Substitutions in a minibinder against D-aminoacyl-tRNA deacylase

The binder covered a mostly helical patch of D-aminoacyl-tRNA deacylase, where acidic side chains and an arginine lie among leucines, prolines and an alanine. Every structure and binding effect described here was predicted by computation, and none was measured.

Target sequence: MRAVIQAVSSASVRVNGGEPRSIGPGLVILLGVRDTDTLDIVPKLADKCAGLRIFKDENDKLNLSAKDLGYSALVVSQFTLYGDTKKGYRPSFIKAARAPLAVDAYELFLAEMNRQGLRDVQHGEFGADMQVSLVNEGPCTIVIDTDEWVHHS

Starting binder: RDAERWEIDLRPSAAEPPDAVRRVARRLMRRQVRLLSRDPDAVSDGRLYASFVRLTDIEDADRDYLLYLVARRNPSGRRVLRAYLVPA

Computed backbone of the complex, before any changes:
Amino acid sequence: MRAVIQAVSSASVRVNGGEPRSIGPGLVILLGVRDTDTLDIVPKLADKCAGLRIFKDENDKLNLSAKDLGYSALVVSQFTLYGDTKKGYRPSFIKAARAPLAVDAYELFLAEMNRQGLRDVQHGEFGADMQVSLVNEGPCTIVIDTDEWVHHS
Amino acid sequence: RDAERWEIDLRPSAAEPPDAVRRVARRLMRRQVRLLSRDPDAVSDGRLYASFVRLTDIEDADRDYLLYLVARRNPSGRRVLRAYLVPA
């Protein structure tokens, strides 16, 4: 799985031109699912996102997480994070998971994010046309790829 | 009968959980449907309701499992409960 996490002072998503789903201070999480992913990694990624220490403490150091501060998250499904640009100018998305895996992983990620004790968890709609607005505070952007997480057993 | 309008689905797992674990999960899914059916505001449009149960000491299971229960409305307005089993 891939996650692009942005620290925000505010964010919103419009789904198919509908009413905006908005958050104040917190995280925007763009979430991509790979065709080889399994669901067992999904709660671990959600826990990592909620616990990332990317917010400043009273000493101006990045020591606080969204979870520590009771901040919010906006989660958007983004299969284009698996865009392969190695051949020509047209990205290939062949590595991106399809339904049902992509939907199942997205839904499970949201379920674990809701369990993390954030103030609010807003989300887009899988497969919909979406417009995302955000104010990146910092700026601060973190990229996680769970393929870099080697499980030694 | 509002319970008959639920779509109830235990999603496939990459690791096949024991039959005893799946039976407990399906029992808890039915319980969750009953609880949510008592409160029509618990599952609103565009919102996801999630709950979590750790399954311990299940017969024939060599590990704990995490059960995620996810309720939402589909585009037709039908209430859906999906469940996910993940090895702890």

Each variant was compared with the template, meaning the best design up to that point. All substitutions were in the binder.

1. Leucine in place of Ala50, with alanine in place of both Val70 and Val86, ranked far worse. Ala50 had rested on the target's Ala111 and Val70 on its Glu107, while Val86 grazed its Asp40 and Leu108. No reliable binding pose emerged. Crowding at position 50 or lost packing from the valines could have been responsible.

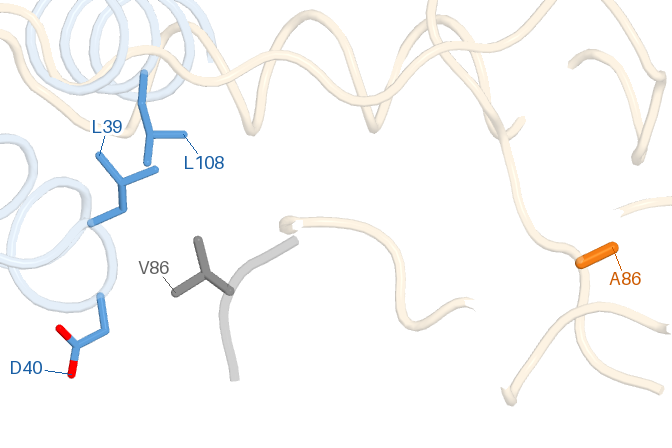
Alanine in place of Val86, overlaid on the template's pose near target Leu39, Asp40 and Leu108, with the old side chain gray, the new one orange and target residues blue. Only one of the repeated predictions is pictured each time, with dashes for its possible hydrogen bonds; only those that persist from model to model count as bonds in the text.

2. With threonine in place of Tyr68, alanine in place of Arg72 and glutamate in place of Arg82, the design ranked far worse. Tyr68 had spanned the target's Pro43, Leu108, Ala111 and Glu112, hydrogen bonding to the last, and both arginines had formed salt bridges with its Glu107. The new pose was uncertain, plausibly because threonine lacks the ring's reach and glutamate would repel the acidic surface.

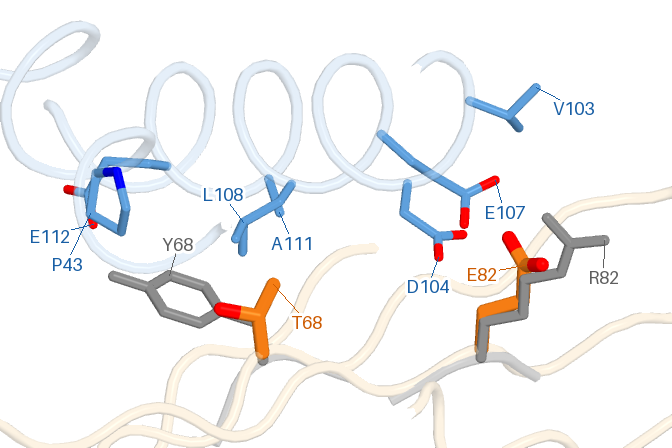
Threonine at 68 and glutamate at 82, overlaid on the template's pose near target Pro43, Glu107 and Glu112.

3. Serine in place of Ala14, lysine in place of Arg72 and histidine in place of Tyr84 ranked far worse, with no dependable pose. Ala14 had touched the target's Thr38. Tyr84 had lain against its Leu39, Asp104, Glu107 and Leu108 and hydrogen bonded to Glu107. Lysine preserved the charge at 72, but the shorter histidine may have been unable to match tyrosine's packing.

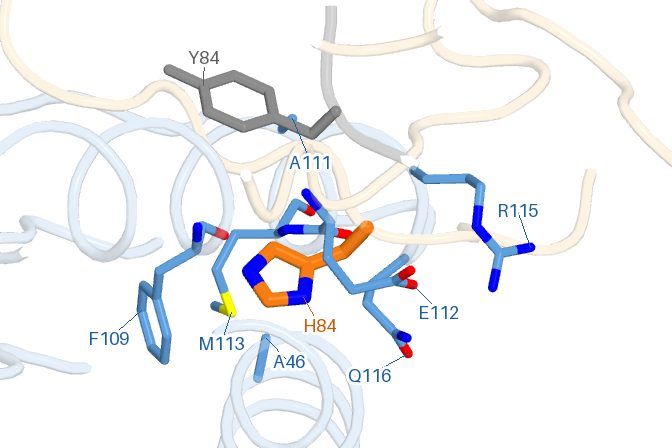
Histidine in place of Tyr84, overlaid on the template's pose, with target residues including Ala111, Glu112 and Arg115.

4. The variant with tyrosine in place of Phe52, serine in place of Val70 and asparagine in place of Arg82 ranked far worse. Phe52 had leaned on the target's Arg115, and the other two had met its Glu107. The complex could not be modelled with confidence. Losing both nonpolar bulk and positive charge beside that glutamate may have mattered.

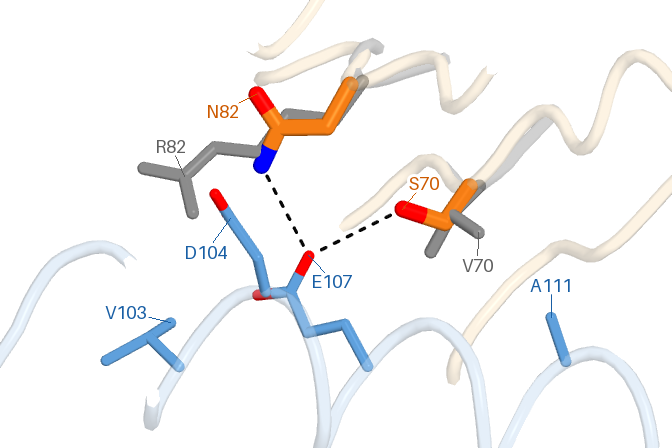
Asparagine at 82 and serine at 70, with target Val103, Asp104, Glu107 and Ala111.

5. Lysine in place of Leu48, arginine in place of Tyr68 and tryptophan in place of Arg82 ranked far worse and left the pose unresolved. Leu48 had contacted the target's Glu107 and Leu110. Charged side chains were perhaps poor replacements on the nonpolar spots under Leu48 and Tyr68, and tryptophan could not supply Arg82's salt bridge.

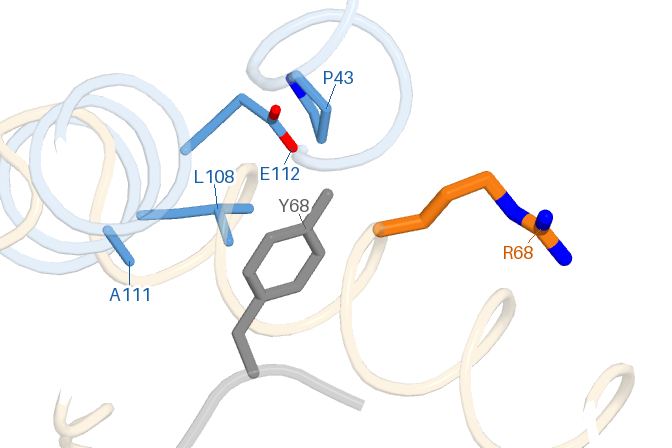
Arginine in place of Tyr68, overlaid on the template's pose near target Pro43, Leu108, Ala111 and Glu112.

6. Glutamine in place of Arg11, histidine in place of Ala14 and isoleucine in place of Phe52 ranked far worse. Arg11 had formed a salt bridge with the target's Asp104, which the neutral glutamine only brushed. His14 lost the contact with target Thr38, and the binder's Tyr68 left target Ala111. Ile52 still reached target Arg115, and the binder's Arg72 gained a salt bridge to target Glu125, but these evidently did not compensate.

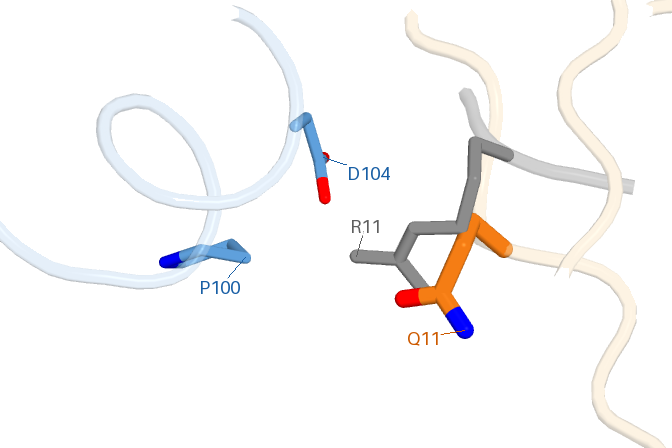
Glutamine in place of Arg11, with target Pro100 and Asp104.

7. A design carrying alanine in place of Arg11, arginine in place of Phe52 and isoleucine in place of Tyr84 ranked far worse. No trustworthy pose was found. The new side chains could provide neither the salt bridge to target Asp104 nor the hydrogen bond to target Glu107, and Arg52 might have repelled the target's Arg115.

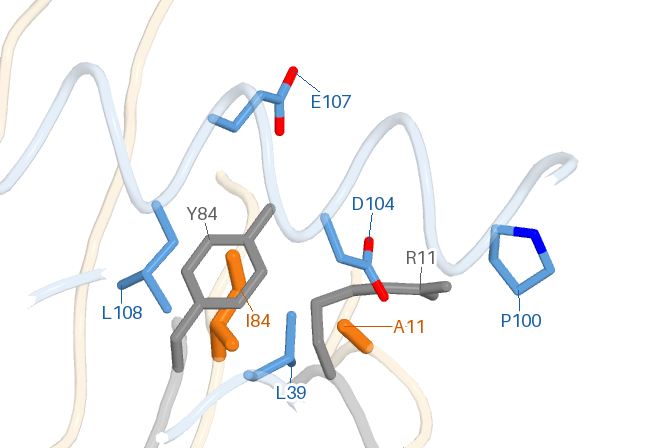
Isoleucine at 84 and alanine at 11, with target Leu39, Asp104, Glu107 and Leu108.

8. Leucine in place of Pro12, alanine in place of Asp19 and valine in place of Ala50 ranked better, and this variant became the template. Val50 kept the contact with target Ala111, possibly filling the space more fully. Position 12 still only skimmed target Leu39, and position 19 stayed off the interface. The binder's Val86 settled onto target Leu39 and its Pro87 onto target Asp40, while Arg82 lost its salt bridge to target Glu107. No single substitution could be credited.

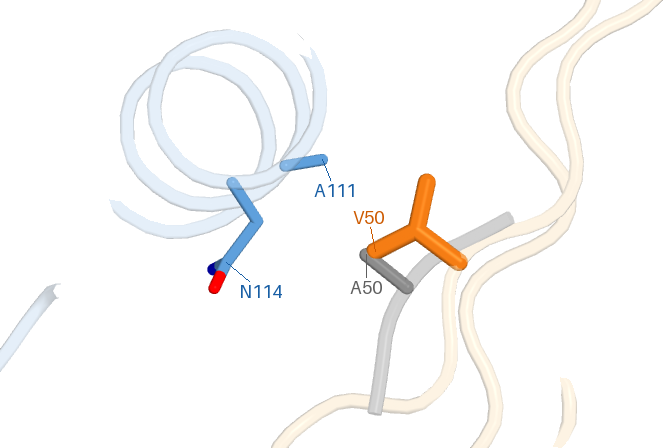
Valine in place of Ala50, with target Ala111 and Asn114.

9. Leucine in place of both Tyr68 and Val86, with glutamate in place of Arg82, ranked far worse and gave no convincing pose. Leucine could not reproduce Tyr68's hydrogen bond to target Glu112. Val86 had fitted against target Leu39 and Asp40, where extra bulk might clash. Arg82 had been only marginally in contact, but an acid there would sit near target Asp104 and Glu107.

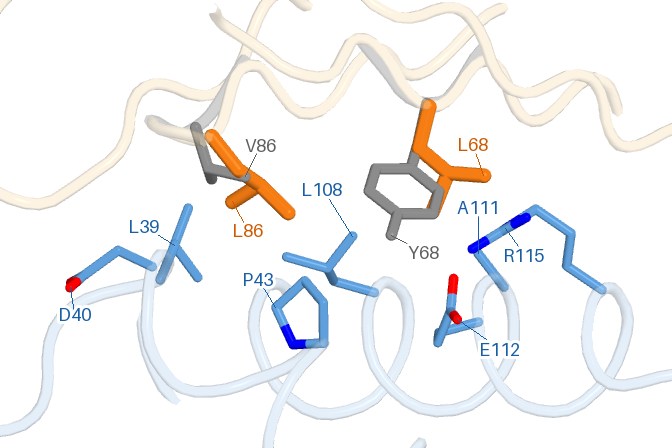
Leucines at 68 and 86, overlaid on the template's pose near target Leu39, Asp40, Pro43 and Glu112.

10. With aspartate in place of Ala15, leucine in place of Tyr49 and asparagine in place of Leu66, the design ranked better and took over as the template. None of these positions touched the target consistently, before or after. However, the backbone of the binder's Ala14 gained a hydrogen bond to target Asp40, and Tyr68 reached target Arg115. The benefit was presumably indirect, through the binder's shape or seating.

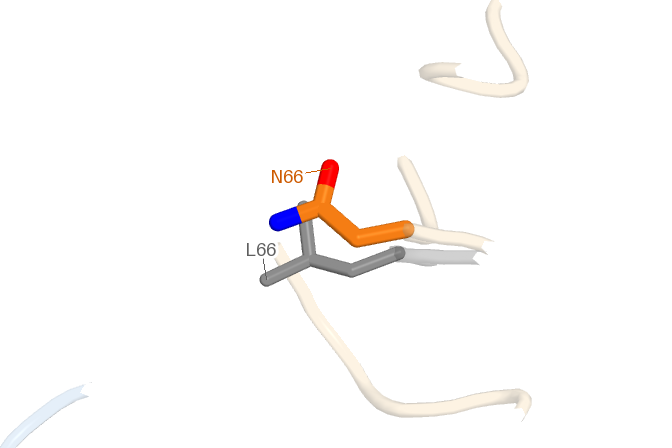
Asparagine in place of Leu66, with no target residue near enough to draw.

11. Histidine in place of both Arg11 and Ser13, with lysine in place of Arg82, ranked worse. His11 lost hold of target Asp104, although Lys82 formed a salt bridge to it. Ser13 had grazed target Asp40, whereas His13 lay against target Leu39. The binder's Gly46 and Arg47 picked up polar contacts with target His123 and Asp120, respectively, but its Ala14 lost both target Thr38 and Asp40. Lys82 may have partly covered for Arg11.

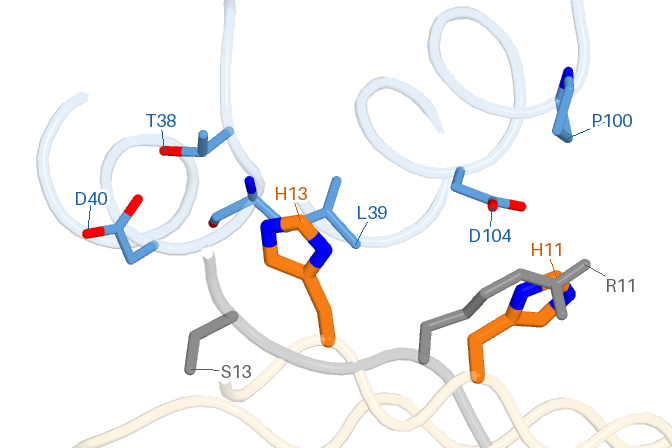
Histidines at 11 and 13, with target Thr38, Leu39, Asp40 and Asp104.

12. Methionine in place of Gln32, serine in place of Phe52 and valine in place of Leu85 ranked far worse. Positions 32 and 85 made no lasting target contact either way. Ser52 scarcely reached target Arg115, and Tyr68 lost that residue too, despite gains elsewhere that included Arg82's restored salt bridge to target Glu107. Loss of the ring over Arg115 seemed the likeliest cause, though effects on the fold remained possible.

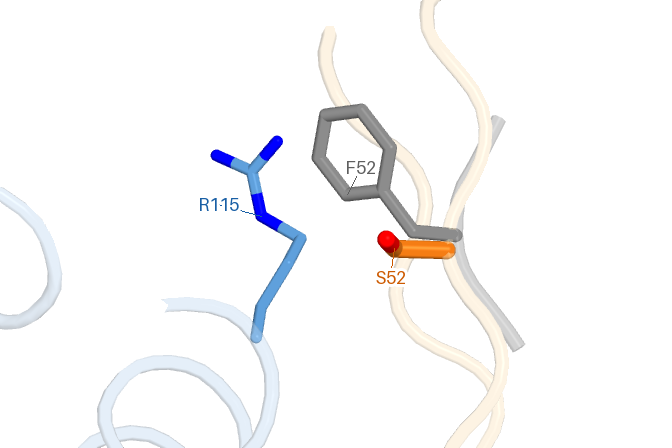
Serine in place of Phe52, with target Arg115.

13. Aspartate in place of Glu7, proline in place of Glu59 and isoleucine in place of Val80 ranked about the same, so the template was kept. Old and new side chains all lacked steady contact with the target, consistent with the neutral result.

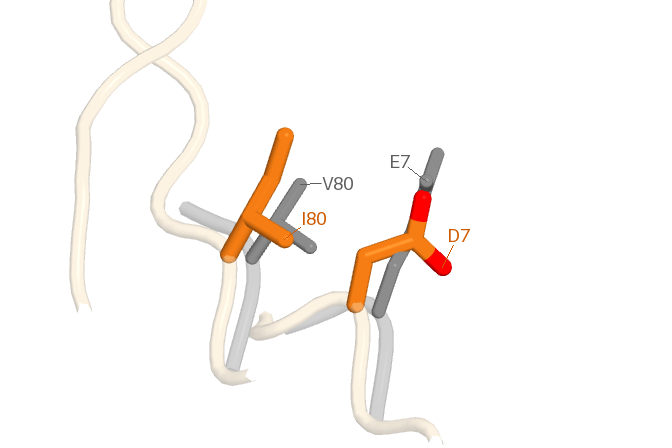
Aspartate at 7 and isoleucine at 80, with no target residue near enough to draw.

14. Glutamate in place of Leu12, threonine in place of Phe52 and phenylalanine in place of Tyr84 ranked far worse. Phe84 retained tyrosine's packing but, lacking the hydroxyl, lost the hydrogen bond to target Glu107. Thr52 still met target Arg115, and Glu12 remained peripheral. The binder's Tyr68 slipped off target Pro43 and Arg115, and its Val70 off target Glu107. Its Gly46 hydrogen bonded to target Arg21, but Arg47 came close to that like charge, suggesting a shifted, less favorable fit.

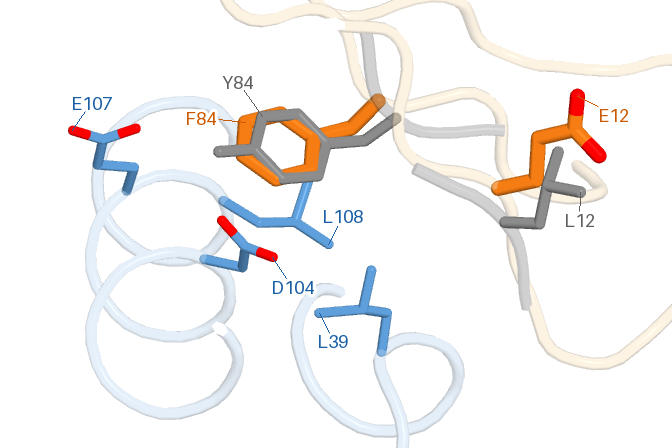
Phenylalanine at 84 and glutamate at 12, with target Leu39, Asp104, Glu107 and Leu108.

15. Serine in place of both Arg11 and Phe52, with isoleucine in place of Leu12, ranked far worse. Ser11 lost the salt bridge to target Asp104, and Ile12 drew away from target Leu39. Ser52 did contact target Arg115, but Tyr68 no longer did. The binder also lost Ala14's hydrogen bond and Val86's packing, and its Arg47 again approached target Arg21. The small serines probably anchored it less well.

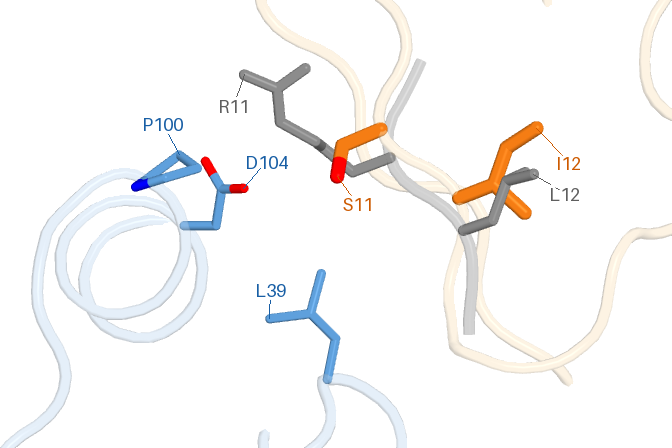
Serine at 11 and isoleucine at 12, with target Leu39, Pro100 and Asp104.

The best design was variant 10, which ranked far better than the start and had a confidently predicted interface. It carried Leu12, Ala19 and Val50 from variant 8, plus Asp15, Leu49 and Asn66.

Final binder: RDAERWEIDLRLSADEPPAAVRRVARRLMRRQVRLLSRDPDAVSDGRLLVSFVRLTDIEDADRDYNLYLVARRNPSGRRVLRAYLVPA

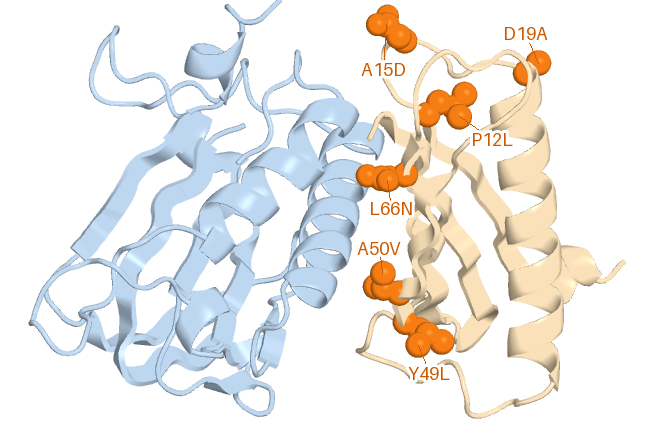
The final complex, with the target pale blue, the binder pale orange and side chains that differ from the start as orange spheres.

Because substitutions always came in groups, preferences at single positions are inferences. The predictions favored positive charge facing the target's acids, with binder Arg11 on Asp104 and binder Arg72 on Glu107. They favored tyrosines at binder positions 68 and 84, whose rings covered the area around target Leu108 while hydrogen bonding to target Glu112 and Glu107, respectively. Phenylalanine at 52 suited the target's Arg115, and every variant replacing it ranked far worse.

Around these, the models favored modest nonpolar side chains: binder Ala14, Leu48, Val50, Val70 and Val86 against target Thr38, Leu110, Ala111, Glu107 and Leu39, in that order. They argued against removing the aromatic rings or tyrosine hydroxyls, neutralizing Arg11, or placing an acid at binder position 82 beside this already acidic surface.